The starting design was a nanobody that sat against two helical stretches of its target, a nucleoside deaminase from Actinomycetes, with CDR2 on one and CDR3 reaching across to the other. All structures and outcomes here were predicted by computation, and none was measured in an assay.

Target sequence: MEFKVGQIFATDEEKLQVAIAEAHLGLAEGGIPIGAALFDDQGRLLGSGRNRRVQDGDASMHGETSAFRNAGRQRSYRKVTLATSLSPCWYCSGLIRQFGIGRVIVGDDKNFMGGQDWVAEHGAEVHVLNDPGLIEIMGEFIDANHELWFEDIGKD

Starting nanobody: QVQLVESGGGLVQAGGSLRLSCTASGRTSGIKVMAWFRQAPGKERDRVSAIFWKTGVPWYHDSVKGRFTISRDNAKNTVYLQMNSLKPEDTAVYYCAASERYYTVKEEYYDYWGQGTQVTVSS

Co-folded model of the target and the binder:
Amino acid sequence: MEFKVGQIFATDEEKLQVAIAEAHLGLAEGGIPIGAALFDDQGRLLGSGRNRRVQDGDASMHGETSAFRNAGRQRSYRKVTLATSLSPCWYCSGLIRQFGIGRVIVGDDKNFMGGQDWVAEHGAEVHVLNDPGLIEIMGEFIDANHELWFEDIGKD
Amino acid sequence: QVQLVESGGGLVQAGGSLRLSCTASGRTSGIKVMAWFRQAPGKERDRVSAIFWKTGVPWYHDSVKGRFTISRDNAKNTVYLQMNSLKPEDTAVYYCAASERYYTVKEEYYDYWGQGTQVTVSS
Repeated sequence: MEFKVGQIFATDEEKLQVAIAEAHLGLAEGGIPIGAALFDDQGRLLGSGRNRRVQDGDASMHGETSAFRNAGRQRSYRKVTLATSLSPCWYCSGLIRQFGIGRVIVGDDKNFMGGQDWVAEHGAEVHVLNDPGLIEIMGEFIDANHELWFEDIGKD
Repeated sequence: QVQLVESGGGLVQAGGSLRLSCTASGRTSGIKVMAWFRQAPGKERDRVSAIFWKTGVPWYHDSVKGRFTISRDNAKNTVYLQMNSLKPEDTAVYYCAASERYYTVKEEYYDYWGQGTQVTVSS
């Protein structure tokens, strides 16, 4: 399954598939399986990315921040949709708040609950899909890589 | 228990193409990832490509990206590796592998292995 910048995605489930694909690629690379993607108000893919802690040695590159960087400079984010495979942490929730990202699609809030309620309380529409496949993959990863996961969420 | 049987290897000229197949039989319901590895003479066995079984998301080693395509047919429990623009450096024994885990970066994470099929690319 391949996705291209500029491709149109009609539904939230379809948008989440981009984040799912990024999460799978991260896992195949030996990294943390968290992916994300940004879409404009027409459903056009702007950019996608995945956690780069392991692959690049860069703790600041979460799935959301990676996708944000790869989408390139946008004039406004208020009509942007962010799809993420896992509930955004406090750091990435701050990114959502800072730029007023208007919609957030969350693939998994069972393995981790970050700042999604905070962003919803302050203007973002949040749609939690809780994809069973994402929950299973992230759950397996956390169980097998407990120390790496705690490192990434600041509980080391 | 799962058995993996590869086919499709052979001798081909540089620039040519081959398609490898690997069929899984037995208790296959637990398979999460299938992959192709290769081992050239005197070298370690390296992962060439992998596919997440349920979603079909593929992964490729940089050395084959753009030339090789992995795909699967879930109804037949079969994974394919389409190898195009073959180079002498692609010469190796190619192994099919399957894992009941999602985290499959290294060969030690694969539970089942085929016997291998020889691919030889002549200049």

Numbering is sequential along each chain, with no antibody scheme. In CDR2, F52, T55, V57 and W59 covered a largely apolar helix face made of target A21, H24, L25, L27 and A28, while framework R47 hydrogen-bonded to the backbone of that A28. In CDR3, Y102 lay against target E136, I137 and E140, Y103 against target L27 and G30, and V105 against the same glycine. K32 of CDR1 formed a salt bridge with target E136.

The first step, T55S in CDR2 with R101L in CDR3, ranked far worse than the start. The threonine had packed against target H24 and hydrogen-bonded to it, and the arginine had grazed target E140 and A144. The variant could not be placed reliably, so its contacts offered no explanation.

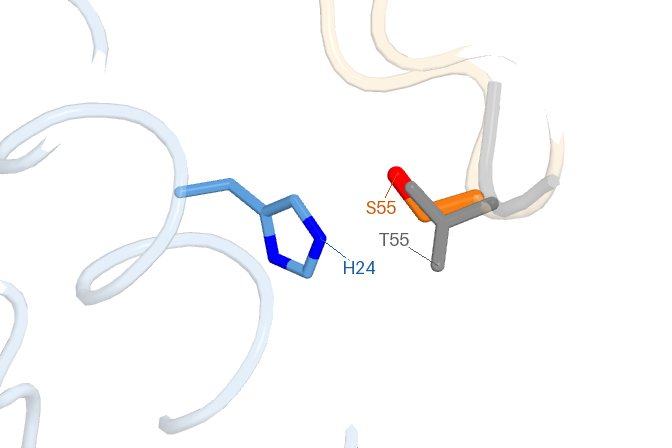
T55S is shown beside target H24, with the old side chain gray, the new one orange and the target blue. Throughout, dashed lines are the polar contacts of just the one model drawn; the description keeps to bonds found in a majority of the models.

T55N with Y102A also ranked far worse. The asparagine kept a hydrogen bond to target H24 and gained a backbone bond to target M1, but no longer packed on the histidine. Alanine gave up the tyrosine's packing across target E136, I137 and E140, and neighbouring binder Y103 lost its backbone bond to E140. Removing the ring was a plausible cause, though the edits were not separated.

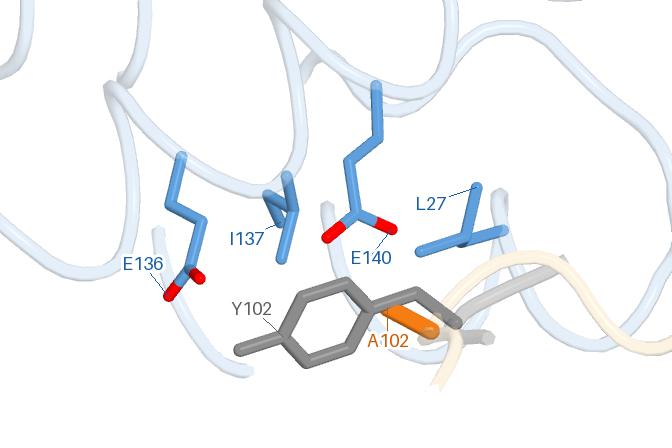
Y102A is shown with target L27, E136, I137 and E140.

P58A, in CDR2, ranked better and became the running best. Proline had only brushed target M1 and L25, and alanine only brushed L25, so the contacts did not explain the gain. Freeing the backbone from proline's constraint may have helped the adjacent residues settle.

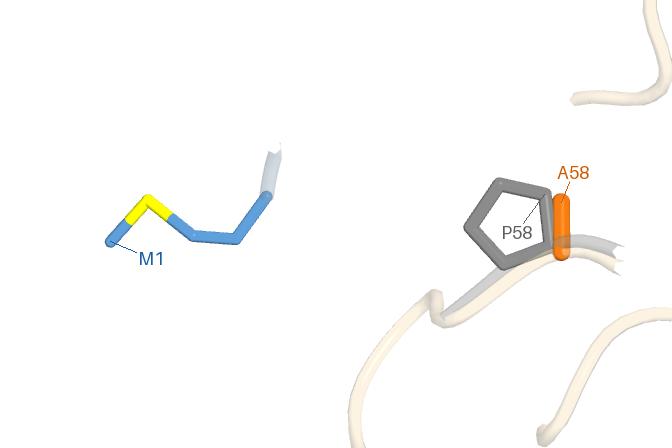
P58A is shown near target M1.

Y102F left the ranking about level and was not kept. Phenylalanine lost the hydrogen bond to target E136 but preserved the packing and the backbone bond to target E140, suggesting that the ring mattered more than its hydroxyl.

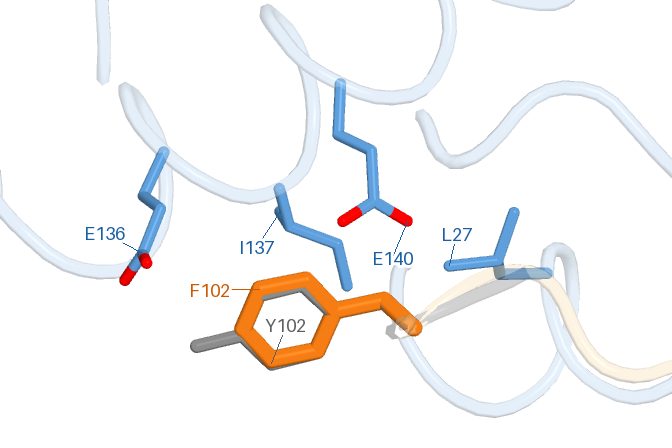
Y102F is shown among target L27, E136, I137 and E140.

With F52T and G56D, both in CDR2, the design was expected to be a far weaker binder. F52 had covered target H24, L27 and A28, and G56 had lightly touched target M1. No dependable pose emerged afterwards. Lost apolar surface or a less flexible loop could have been responsible.

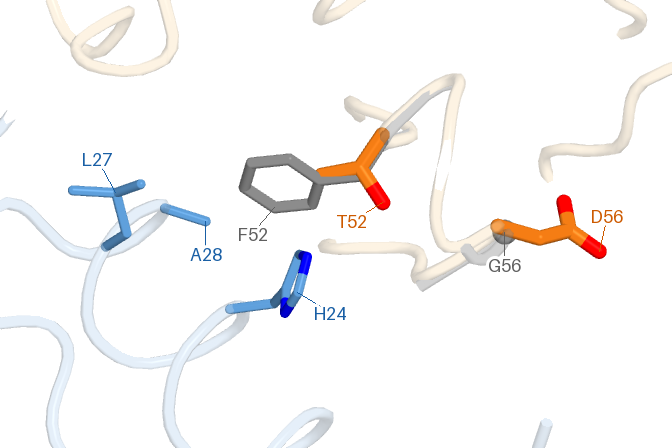
F52T and G56D are laid onto the earlier design's pose, beside target H24, L27 and A28.

W59F with Y103S was far inferior by the score. Phenylalanine still rested on target A28, as tryptophan had. Serine, however, gave up the tyrosine's packing on target L27, G30 and F141, along with the backbone bond to target E140. That pointed to a need for bulk at binder position 103, without clearing W59F.

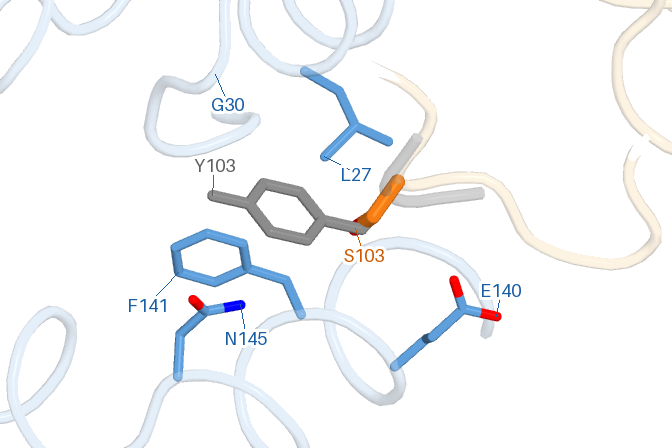
Y103S is shown with target L27, G30, E140, F141 and N145.

The next step combined G56M, V57H and Y102S, and ranked far worse. Methionine found no lasting partner, and histidine kept target A21 and H24 but lost L25. Serine hydrogen-bonded to target E140 without replacing the ring's packing. Polar side chains at two packing positions probably suited the surface poorly, and a new salt bridge from binder K32 to target E140 did not compensate.

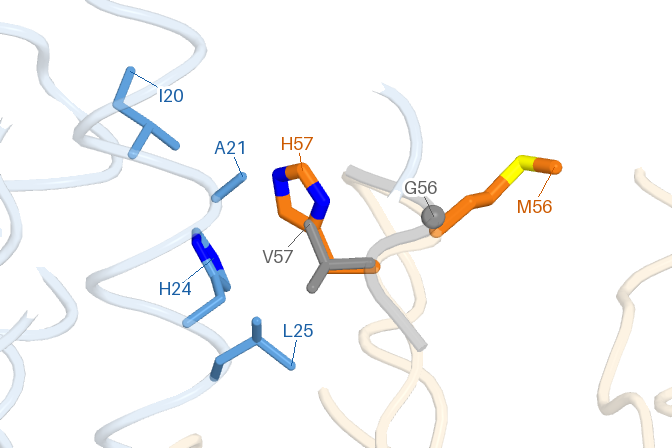
V57H and G56M are shown with target I20, A21, H24 and L25.

T55S with R101K ranked worse. Serine still packed on target H24 and also hydrogen-bonded to it, whereas lysine only skimmed target E140, where arginine had packed in the running best. Since the charge was conserved, the missing threonine methyl or arginine's broad guanidinium group may have mattered.

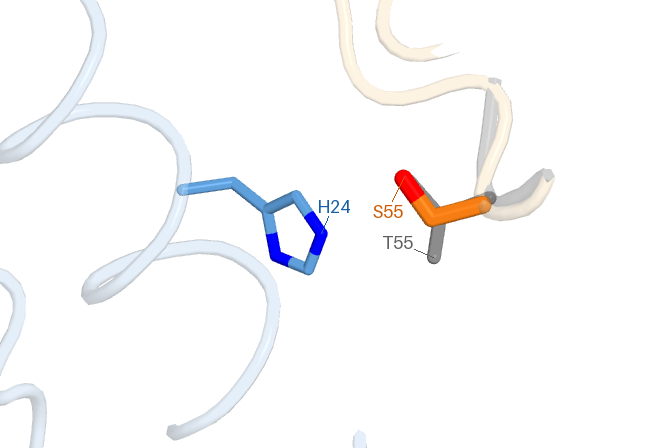
T55S is shown next to target H24.

T55E with Y102F was superior by the score, and both edits were carried forward. Glutamate packed on target H24 as threonine had, phenylalanine kept the ring's contacts, and binder W59 spread onto target L25 and E29. Because Y102F alone had been neutral, T55E was the likelier source of the gain, perhaps through a better fit against the histidine.

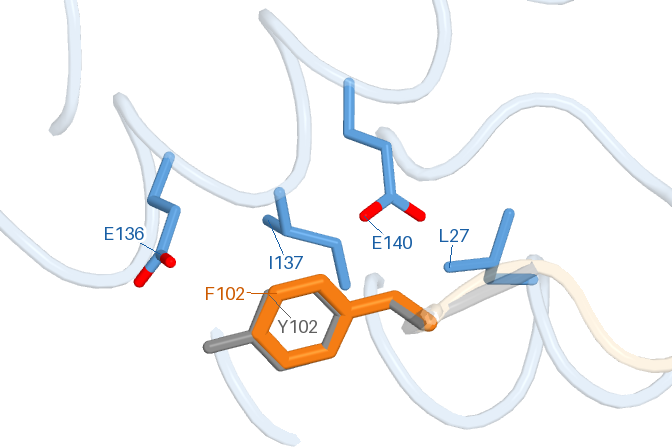
Y102F is shown against target L27, E136, I137 and E140.

R101N with the reversal F102Y ranked worse than this new running best. Asparagine, like arginine, hardly reached target E140. The restored tyrosine packed on target H24 in place of E140 and did not recover its hydrogen bond to E136. Binder W59 also lost target E29, and binder Y103 lost target G30. The earlier tie between the two rings cast some suspicion on R101N.

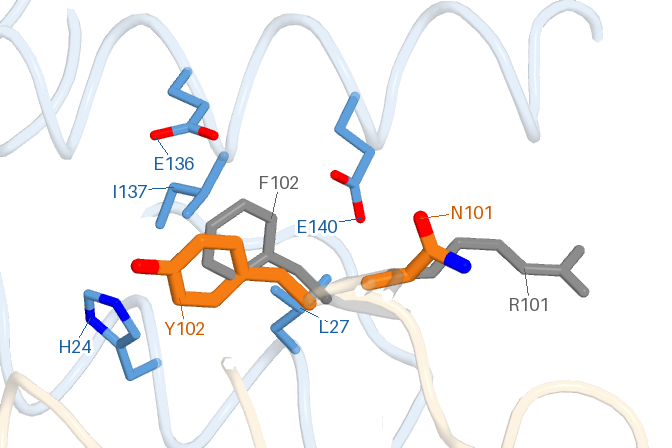
F102Y and R101N are shown with target H24, L27, E136, I137 and E140.

E55V with Y103M gave a design expected to be a stronger binder, which became the running best. Valine kept the packing on target H24, so that contact did not need a charge. Methionine held target L27 but lost the tyrosine's contact with G30 and backbone bond to E140. Binder V57 gained target M1 and binder R101 gained target E140, while W59 lost its two added contacts. Apolar side chains plausibly suited both sites, but this mixed exchange singled out neither edit.

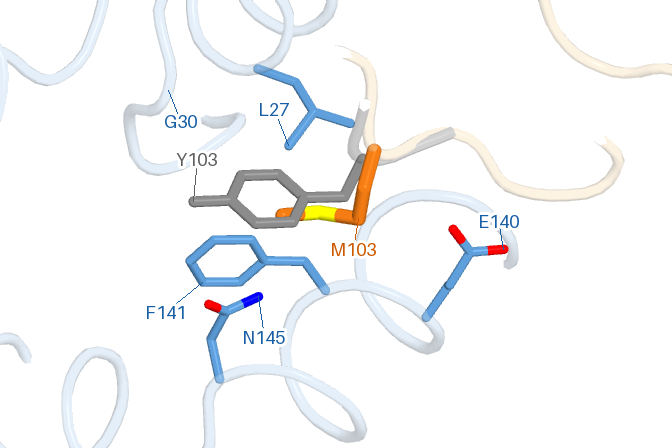
Y103M is shown among target L27, G30, E140, F141 and N145.

K54D in CDR2, with T104A and Y109D in CDR3, ranked better, and all three were kept. The threonine had just grazed target L27 and A28, and otherwise none of these positions made steady contact before or after. The effect seemed indirect: binder G56 gained a backbone hydrogen bond with target M1, and binder M103 settled onto target G30 and F141, although R101 lost its packing.

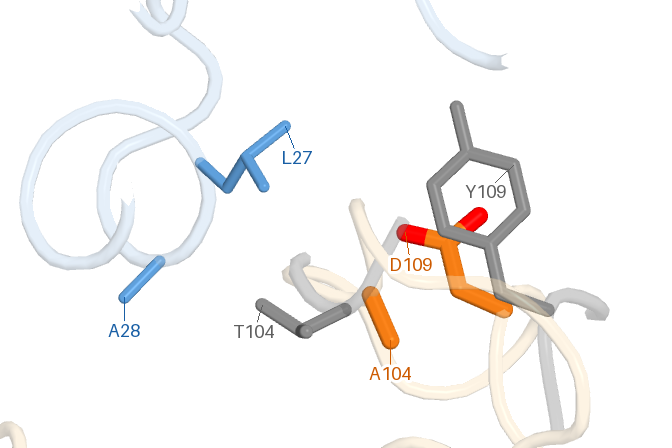
T104A and Y109D are shown with target L27 and A28.

V55I with V57I made little difference to the ranking and was dropped. Both isoleucines packed on target H24, and I57 reached target I20 while leaving M1 and L25. The binder's K32 salt bridge and G56 backbone bond disappeared. The helix face apparently tolerated the extra bulk without rewarding it.

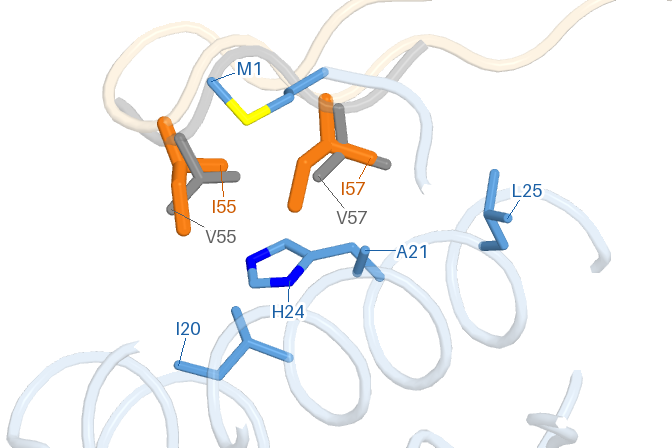
V57I and V55I are shown with target M1, I20, A21, H24 and L25.

F102L on its own was inferior by the score. Leucine touched the same target residues, E136, I137 and E140, and kept the backbone bond, so no lost partner accounted for the drop. A flat ring probably covered the isoleucine and the glutamates' aliphatic stems better than a branched chain could.

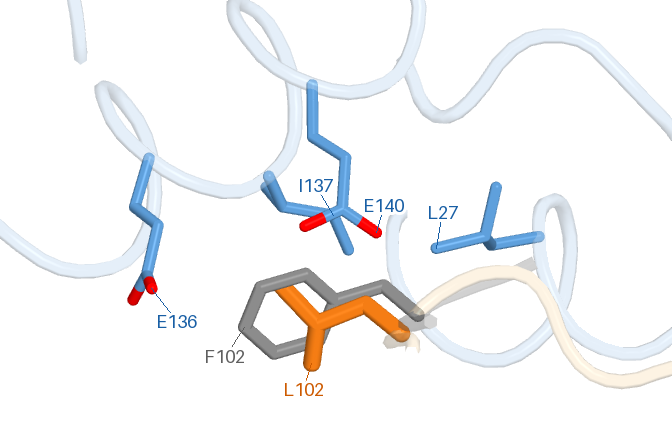
F102L is shown with target L27, E136, I137 and E140.

Pairing F52Y with F102L likewise ranked worse. Tyrosine kept the packing on target H24, L27 and A28 and added a hydrogen bond to the A28 backbone, while leucine this time lost its backbone bond to target E140. Whatever the hydroxyl offered, it did not offset the leucine.

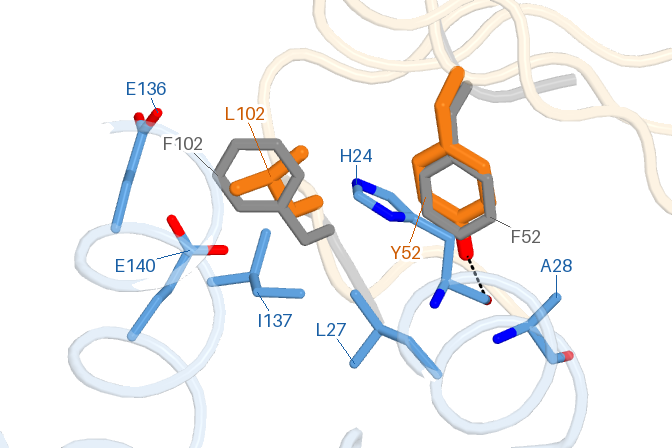
F102L and F52Y are shown with target H24, L27, A28, E136, I137 and E140.

F52Q ranked about even with the running best and was not adopted. Glutamine let go of target L27 and A28 but packed on H24 and hydrogen-bonded to it. Binder F102 picked up target L27, and the K32 salt bridge was lost. The new contacts may have made up for the missing ring.

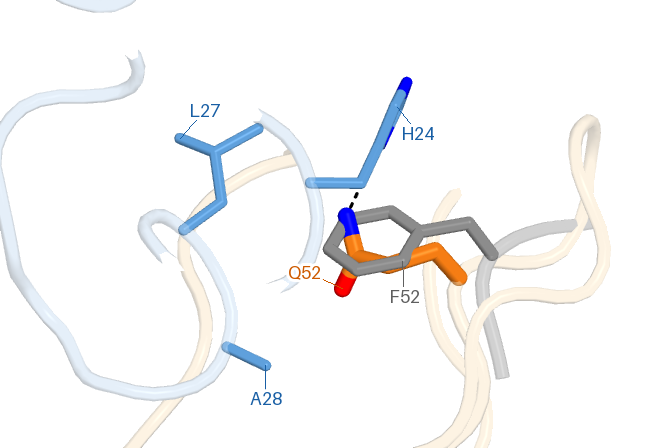
F52Q is shown beside target H24, L27 and A28.

F52I with R101Y was predicted to make a far weaker binder. Isoleucine retained only target H24, with no hydrogen bond, and tyrosine brushed target A144 where arginine had brushed E140. Binder F102 gained target L27 but lost its packing on E136 and backbone bond to E140, and the K32 salt bridge went too. Either edit could have unsettled CDR3.

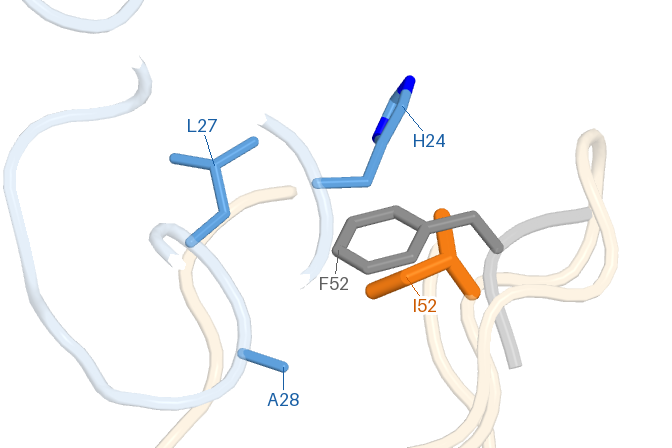
F52I is shown beside target H24, L27 and A28.

G56H left the ranking essentially unchanged, so the running best stood. Histidine preserved the bond to target M1, which needed only backbone atoms. Binder D54 gained packing and a hydrogen bond with target H24, while the K32 salt bridge was lost. Glycine was evidently not required here.

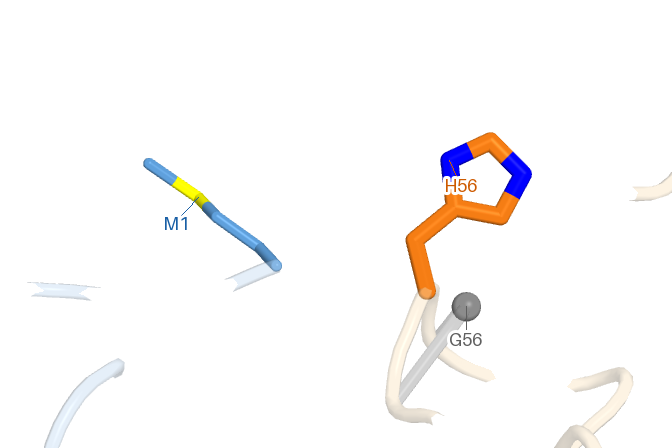
G56H is shown near target M1.

The best design overall came from the twelfth step and carried K54D, T55V, P58A, Y102F, Y103M, T104A and Y109D. It ranked far better than the start, with a confidently predicted interface.

Final nanobody: QVQLVESGGGLVQAGGSLRLSCTASGRTSGIKVMAWFRQAPGKERDRVSAIFWDVGVAWYHDSVKGRFTISRDNAKNTVYLQMNSLKPEDTAVYYCAASERFMAVKEEDYDYWGQGTQVTVSS

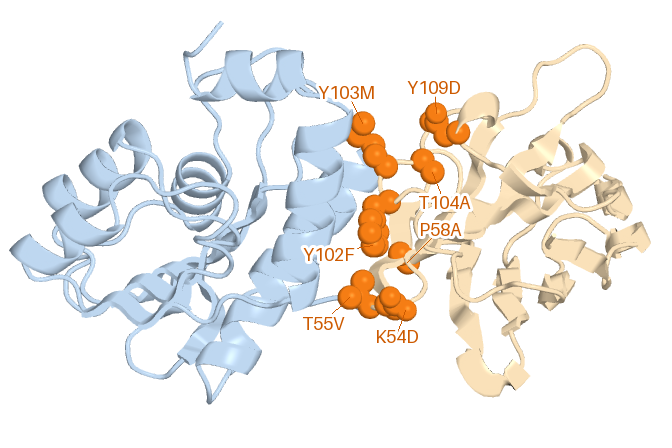
The final complex is shown with the target pale blue, the binder pale orange and the side chains that differ from the start as orange spheres.

Against this target, the predictions favored mainly apolar packing on both helical stretches. Binder position 102 did best with an aromatic ring over target E136, I137 and E140, the hydroxyl being optional. Position 103 suited a large hydrophobic side chain, such as methionine, against target L27, G30 and F141. In CDR2, valines at 55 and 57, with F52 and W59, covered the target face from A21 to A28, although glutamine could stand in at 52, and alanine was preferred to proline at 58. Binder R47, G56 and K32 added polar links, but the K32 salt bridge could be lost at little apparent cost.

The predictions argued against leucine at binder position 102. From combined edits only, they also discouraged small residues at 102 or 103, threonine or isoleucine at 52, serine or asparagine at 55, and histidine at 57. Every variant that replaced binder R101 fared worse despite its light contact, so arginine remained the safer choice there, though it was never changed alone.